Biochemist: The target is hydrogenase maturation factor HypA, from a Deltaproteobacteria bacterium.

Target sequence: MHEFSLAQSVVETVLQVAAQHGASAVEEVNLEVGEVALVNMQQLEWHIRMLTQDTLADGARLSWTSVPATILCLECGYQGEVRHRELDPSSHWEMPIFECPACESPNTRILSGRELRIVDIQARFPQEREADNA

Starting minibinder: GEEDEKYDVVLRLRFRAAENEEGEEEPVVAVSQLVGGEWQPPTTMRLSEFERFMAALLKKAKKKPIKSEISPDAFRLFLQ

Modelled complex:
């Protein structure tokens, strides 16, 4: 996983949207990250901060949430979120279980959970003053 | 005046797909404005309507239509 390449994709998309629609600044970007995307979010944030310097998104806040993976069971047809196993009660670490929650078959396919998604952006738009010449 | 009062509009923009009346997915934008420190309820509109909304809100001359529409997939980054 290359957090730098992912950060480049995020920043390019955000700046393209902001520029195309006349924003003067991007103030916040909200992301969703799949629990099996294997992204170090601290590293991603650091790269995004570096790549946004001197751009419309300079100083923008980055917010994110993890979303559960979903699977399709090829044996029974279950389609939905995976179950999780708590690895250490004291740490509250949980690991997704890719065996079907309905029939326990390991013959499952991940439908979602490997992606990062830009949920929304918050951007500032200057409102034009009326010109005083006709 | 050199330092006229600045007129900023702060928007929250969520680009996504939504099902239209005919059951087909189409690109939409949910738009919320920040007013008095509070986000107003979002208004969802088609991408083409969003372009007109922005032009009217910002009192800009209408720009040429953008040929390449923003796809909902532009906001989804797939990782292997």
């Amino acid at each position: 996983m290359h957090e730098f390449s992912l950060a480049q994709s995020v920043v390019e998309t955000v700046l393209q949207v902001a520029a195309q629609h006349g924003a003067s600044a991007v103030e916040e970007v909200n992301l969703e990250v799949g629990e099996v995307a294997l992204v170090n979010m601290q590293q991603l944030e650091w790269h995004i901060r570096m790549l946004t310097q001197d751009t419309l998104a300079d100083g923008a806040r980055l917010s994110w949430t993890s979303v559960p993976a979903t699977i399709l069971c090829l044996e029974c047809g279950y389609q939905g979120e995976v179950r999780h196993r708590e690895l250490d009660p004291s740490s509250h670490w949980e690991m997704p279980i890719f065996e079907c929650p309905a029939c326990e078959s390991p013959n499952t396919r991940i439908l979602s959970g490997r992606e990062l998604r830009i949920v929304d952006i918050q951007a500032r738009f200057p409102q034009e003053r009326e010109a005083d010449n006709a | 005046g050199e330092e006229d009062e600045k007129y900023d509009v702060v928007l929250r923009l969520r680009f996504r797909a939504a099902e239209n009346e005919e059951g087909e997915e189409e690109p939409v934008v949910a738009v919320s404005q920040l007013v008095g420190g509070e986000w107003q309820p979002p208004t969802t509109m088609r991408l083409s309507e969003f372009e007109r909304f922005m032009a009217a809100l910002l009192k800009k001359a209408k720009k040429k239509p953008i040929k390449s529409e923003i796809s909902p997939d532009a906001f989804r980054l797939f990782l292997q």

Structural biologist: Every structure and effect discussed here comes from computational prediction rather than measurement.

Biochemist: Does L13->S + F15->L make this a better binder?

Structural biologist: No, a worse one is predicted, with no reliable pose. Binder L13 pairs its backbone with target I121, and binder F15 rests against target V17. Both replacements remove nonpolar surface, which may weaken this strand's hold.

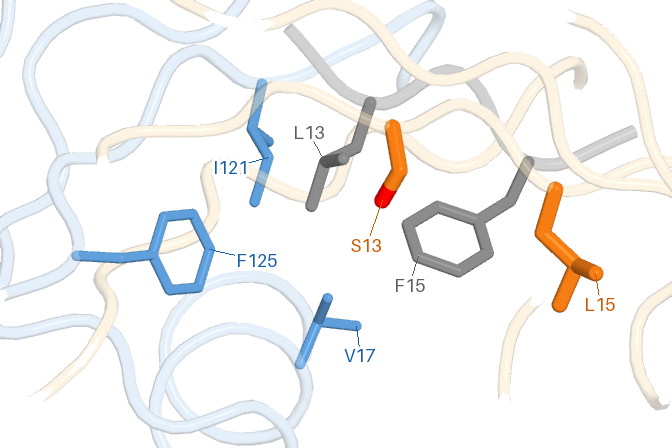
L13->S + F15->L overlaid on the earlier pose near target V17, I121 and F125, with old side chains gray, new ones orange and target residues blue. Each close-up shows one of several predicted models, with close polar atoms joined by dashes; the text follows the consensus of the predictions, so the two can differ.

Biochemist: Would R16->V + I70->Y bind better or worse than the running best?

Structural biologist: Worse, by prediction, and its placement is uncertain. Binder R16 only grazes target R117, while binder I70 lies against target V17 and H21. Tyrosine may be too large there, though either substitution could be responsible.

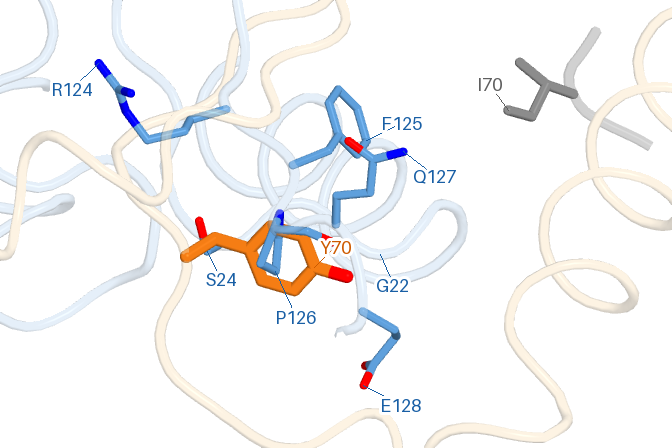
I70->Y overlaid on the earlier pose, with target G22, S24 and R124 through E128.

Biochemist: Does V9->I + L77->I tighten or loosen the modelled complex?

Structural biologist: It tightens it, making this the running best. Binder I9 keeps its backbone bond to target F125, and the longer side chain reaches Q127. Binder I77 retains target L6, S9 and the backbone bond to L116, trading packing on L116 for V10. Isoleucine suits strands, and either substitution may help.

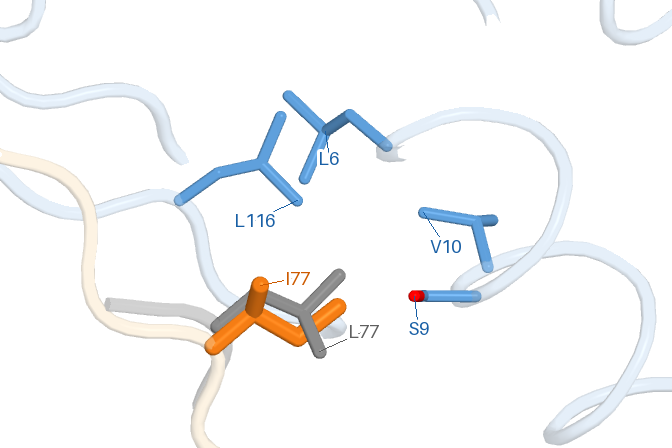
L77->I beside target L6, S9, V10 and L116.

Biochemist: Does L13->V + I77->E make the association less stable?

Structural biologist: Yes, far less stable in the model, which finds no convincing pose. Valine shortens the binder side chain opposite target I121. Glutamate brings a charge to target L6 and V10, where shedding its water would probably be costly.

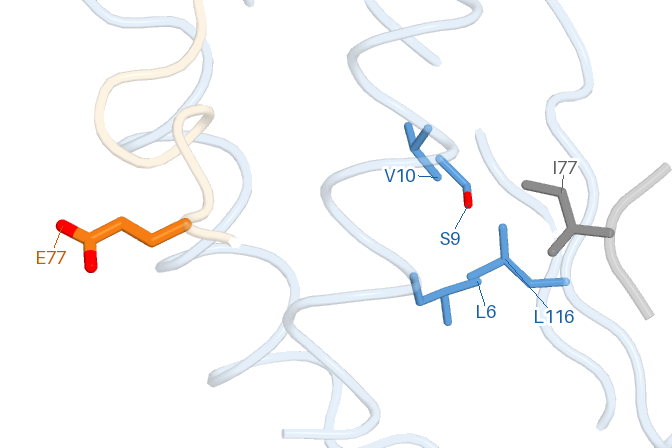
I77->E overlaid on the earlier pose near target L6, S9, V10 and L116.

Biochemist: What would I9->F + R12->I do to target engagement?

Structural biologist: Much weaker engagement is expected, with no dependable pose. A ring may not fit where binder I9 meets target F125 and Q127. Replacing binder R12 also removes a long, positive side chain from target D120 and Q122.

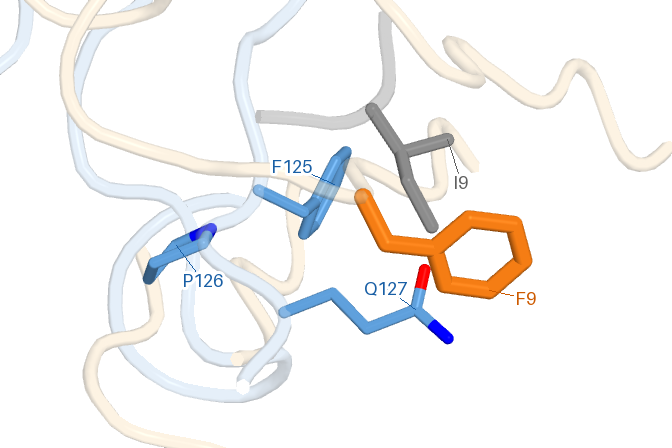
I9->F overlaid on the earlier pose near target F125, P126 and Q127.

Biochemist: Does V10->W + L13->Y reduce affinity?

Structural biologist: Yes, predicted affinity falls sharply, and the binder cannot be placed with confidence. Binder V10 only brushes target E27, A123 and R124, while binder L13 pairs with target I121. Two large rings may crowd this strand.

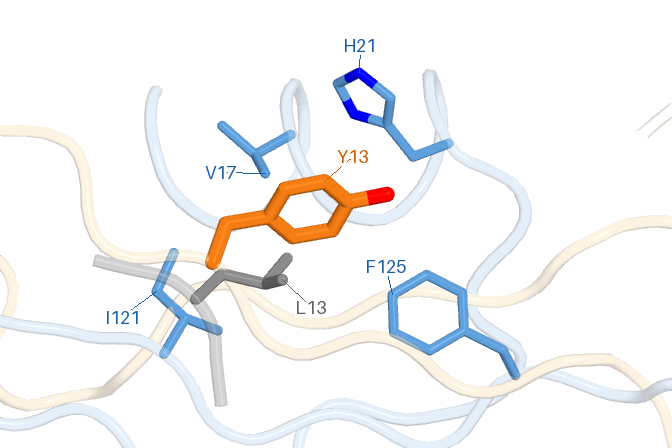
L13->Y overlaid on the earlier pose near target V17, H21, I121 and F125.

Biochemist: Does R16->N + I77->F improve the binder?

Structural biologist: No, it is predicted to be about the same, so the running best stands. Binder F77 keeps isoleucine's contacts and adds packing on target L116 and I118, suggesting room for a ring. Meanwhile, binder N16 loses the faint touch on target R117, and binder K6 leaves target E128.

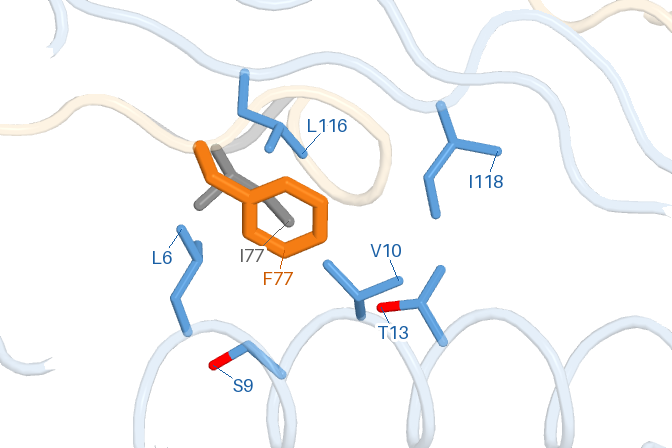
I77->F among target L6, S9, V10, T13, L116 and I118.

Biochemist: Would M54->N + K60->Y bind better or worse?

Structural biologist: Far worse in the prediction, with no trustworthy pose. Binder M54 packs against target F125, and short, polar asparagine is probably a poor partner for that ring. Tyrosine adds bulk where binder K60 merely skims target H21 and G22.

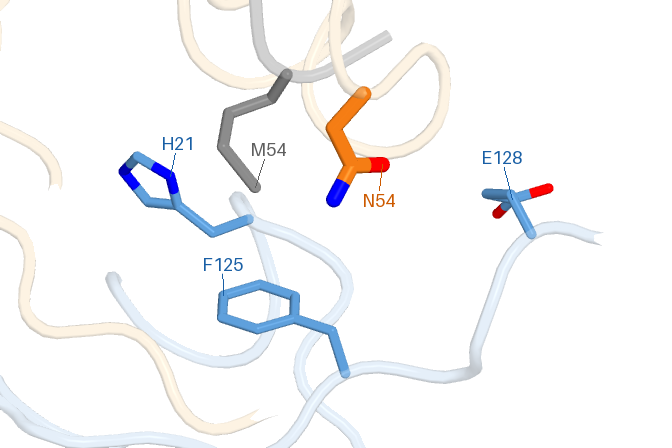
M54->N near target H21, F125 and E128.

Biochemist: In the model, does K6->N + F50->W tighten or loosen the complex?

Structural biologist: It loosens it greatly, leaving the pose unresolved. Asparagine removes the positive charge that binder K6 holds near target E128. Tryptophan enlarges the ring that binder F50 sets against target H21, possibly beyond the space available.

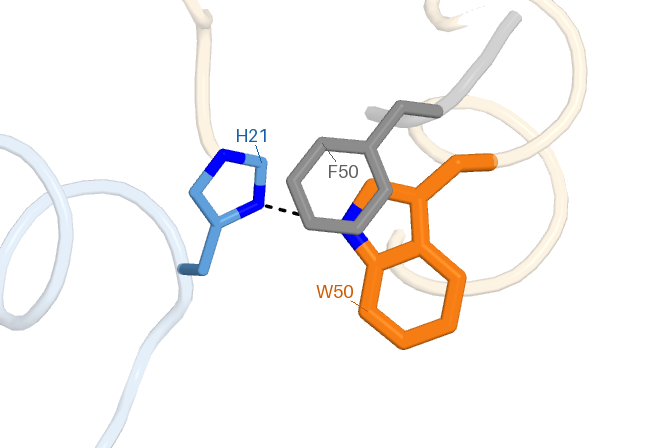
F50->W beside target H21.

Biochemist: Does F75->Y destabilize the association?

Structural biologist: Yes, severely in the model, and no credible pose remains. Binder F75 nestles against target T13, V17 and I118, and bonds to the I118 backbone. The only addition is a hydroxyl, so I infer that this largely nonpolar site lacks room or a hydrogen-bonding partner for it.

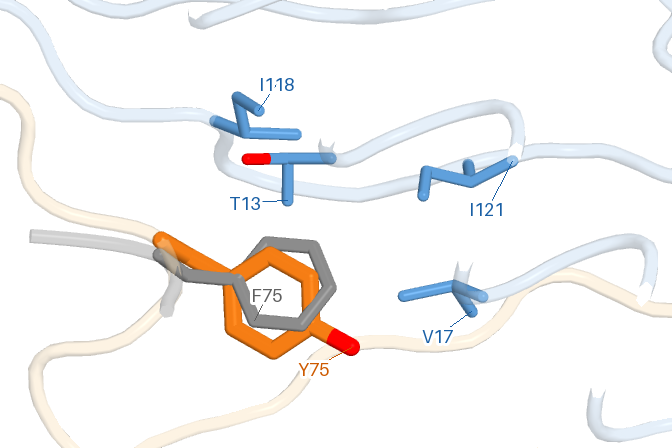
F75->Y among target T13, V17, I118 and I121.

Biochemist: What do you predict for engagement with F50->T?

Structural biologist: Probably much stronger engagement, and this becomes the running best. Binder T50 still contacts target H21. Elsewhere, binder L13 gains packing on target F125 and binder F15 on target D120, although binder Y7 loses packing on target Q127 and binder D8 its salt bridge to target R124. The smaller side chain may let the middle of the strand settle closer.

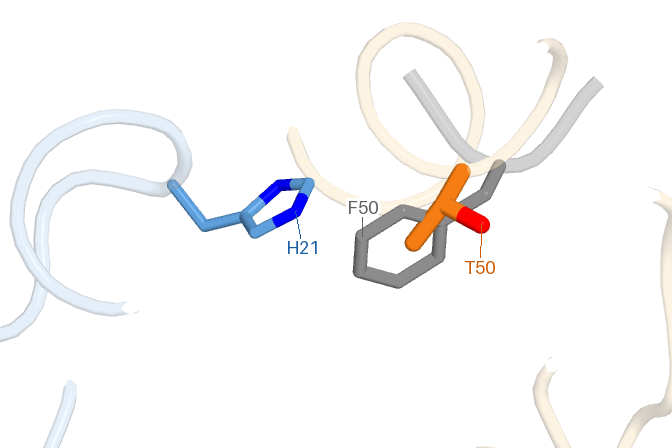
F50->T beside target H21.

Biochemist: Does I77->V + L79->R lower affinity?

Structural biologist: Yes, the computed affinity drops. Binder I77 and L79 both pack on target L6, L79 also reaches H2, and their backbones bond to target L116 and R114. The replacements only skim target R114 through R117. Binder Y7 regains target Q127, but this end of the interface appears to lose its anchor.

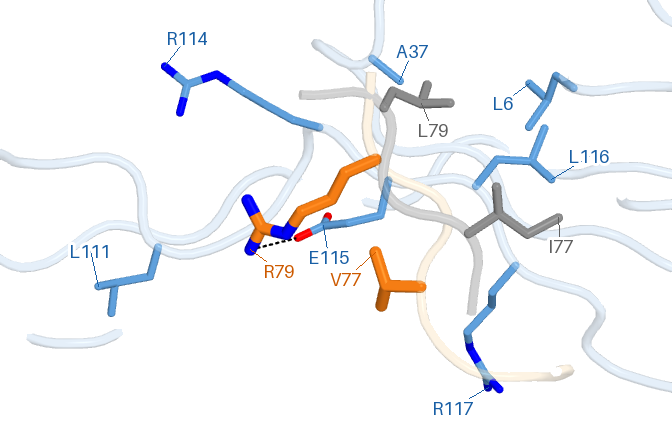
I77->V + L79->R near target L6, A37 and R114 through R117.

Biochemist: Does I9->D + L79->E make a better binder?

Structural biologist: No, a far worse one is predicted, without a reliable pose. Carboxylates replace the binder's hydrocarbon side chains against target Q127 at one end and H2 and L6 at the other. Aspartate also favors strands poorly, which may disturb pairing with target F125.

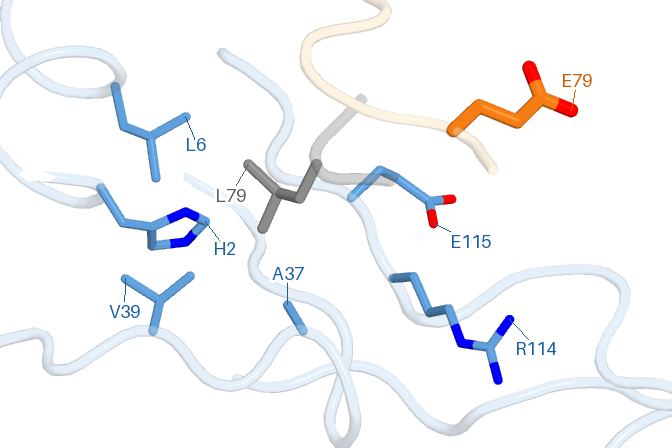
L79->E overlaid on the earlier pose near target H2, L6, A37, V39 and R114.

Biochemist: Would L13->E + F15->H bind better or worse than the running best?

Structural biologist: Much worse, the model suggests, and it settles on no clear pose. Binder L13 packs on target F125, while binder F15 covers target V17, D120 and I121 and bonds to R117 and V119 through its backbone. Charged and polar replacements probably suit this greasy patch badly.

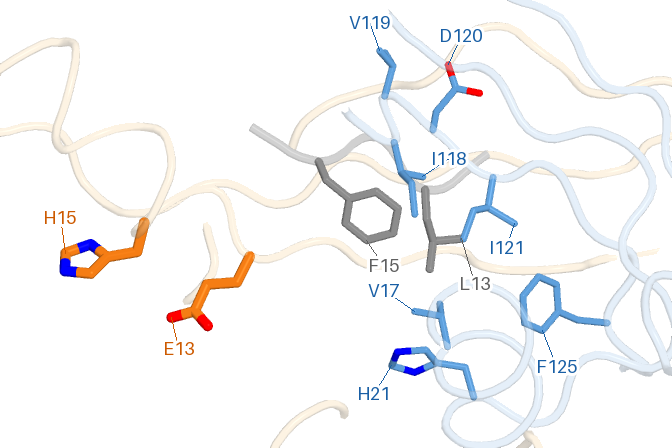
L13->E + F15->H overlaid on the earlier pose near target V17, I121 and F125.

Biochemist: Does A17->E + E51->Q tighten or loosen the computed complex?

Structural biologist: It tightens it, and both substitutions join the running best. Binder position 17 has no lasting target contact before or after. Binder Q51 packs on target Q20, where glutamate made a hydrogen bond, and binder Y7 recovers packing on target Q127. These contacts don't clearly explain the gain.

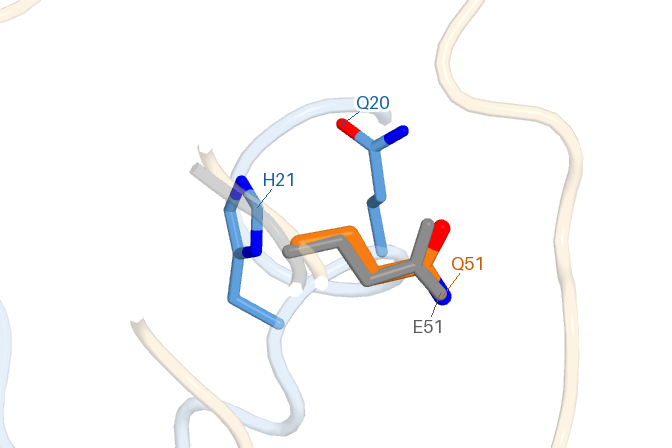
E51->Q beside target Q20 and H21.

Biochemist: Does Q51->H + K60->W make the association less stable?

Structural biologist: Yes, much less in the prediction, with the pose in doubt. Histidine replaces the binder's flexible amide against target Q20. Tryptophan goes where binder K60 lightly touches target H21, G22 and P126. As with tyrosine, a ring may fit poorly there, but neither is tested alone.

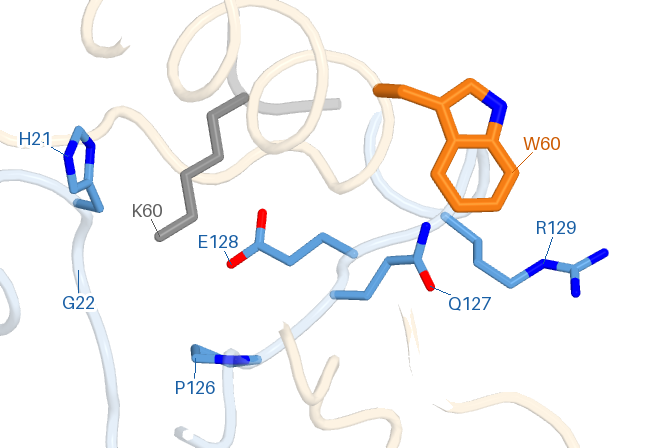
K60->W overlaid on the earlier pose near target H21, G22 and P126 through R129.

Biochemist: How would R16->Q + L79->T affect engagement?

Structural biologist: Probably no change, so neither is kept. Binder Q16 loses the slight contact with target R117, and binder F15 gains target I118. Binder T79 gives up target H2 but keeps L6, adds A37 and V39, and hydrogen-bonds to the backbones of A37 and R114. Those gains may offset the lost leucine.

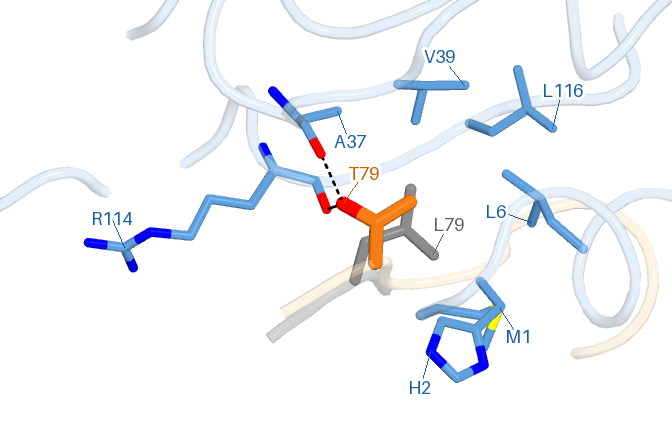
L79->T among target H2, L6, A37, V39 and R114.

Biochemist: Does R16->E + F78->R reduce affinity?

Structural biologist: Yes, predicted affinity drops steeply. Binder R78 forms a salt bridge with target E115, where phenylalanine packed, but binder E16 makes no stable contact and binder F75 loses packing on target I118. An exposed salt bridge may be poor compensation for nonpolar packing.

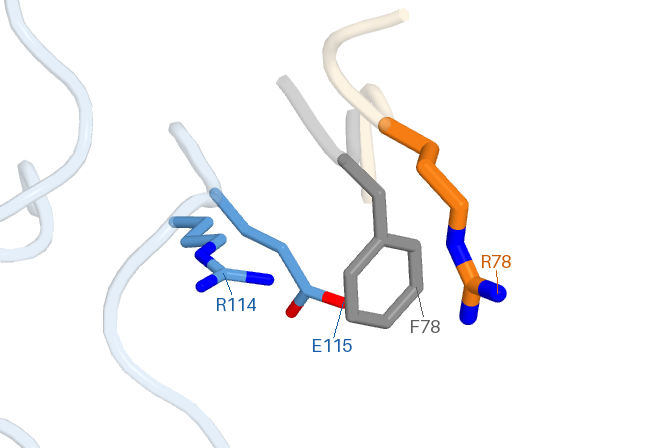
F78->R beside target R114 and E115.

Biochemist: Does F15->Y + T50->L improve the binder?

Structural biologist: No, it is predicted to be far worse. Binder Y15 keeps its backbone bonds and target I121 but loses V17 and D120. Binder L50 still touches target H21, and binder I70 gains target Q20, yet binder L13 loses target F125. The hydroxyl, the bulkier leucine or both may unseat the strand.

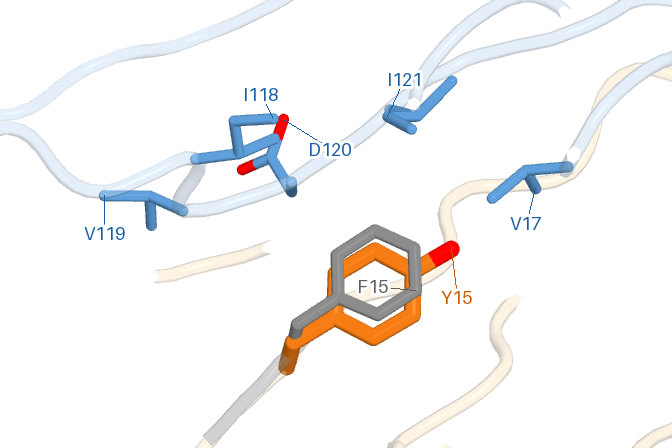
F15->Y near target V17 and I118 through I121.

Biochemist: Which design is best overall?

Structural biologist: The one carrying V9->I + A17->E + F50->T + E51->Q + L77->I, predicted to bind far better than the start, with a confidently modelled interface.

Final sequence: GEEDEKYDIVLRLRFREAENEEGEEEPVVAVSQLVGGEWQPPTTMRLSETQRFMAALLKKAKKKPIKSEISPDAFRIFLQ

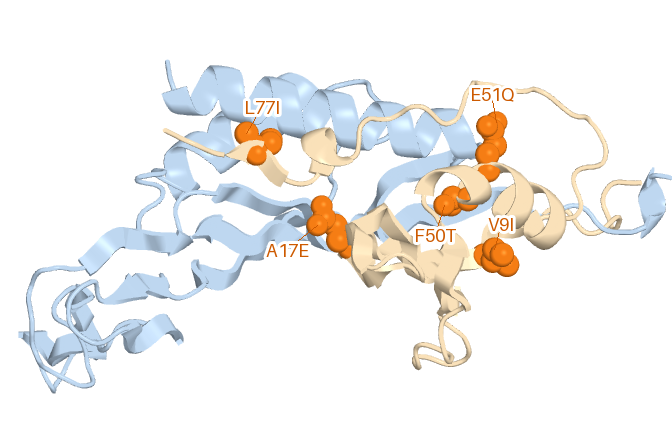
The final complex, with the target pale blue, the binder pale orange and side chains that differ from the start as orange spheres.

Biochemist: What does this target want from a binder?

Structural biologist: The predictions favor two stretches of backbone pairing. Binder Y7, I9, L11, L13 and F15 run along target Q127 to V119, and binder F75, I77 and L79 follow target I118 to R114.

Nonpolar side chains support both: binder L11, L13, M54 and L58 around target F125, phenylalanines at binder 15 and 75 against target V17, and binder I77 and L79 against target L6. Binder D8 and R14 add salt bridges to target R124 and D120. Small threonine is favored at binder 50, facing target H21, while phenylalanine at 77 and threonine at 79 appear tolerated.

The clearest thing to avoid is tyrosine at binder 75. On the less certain evidence of paired substitutions, the predictions also disfavor charges at binder 9, 13, 77, 78 and 79, replacing L13 or F15, and bulky side chains at 50 and 60.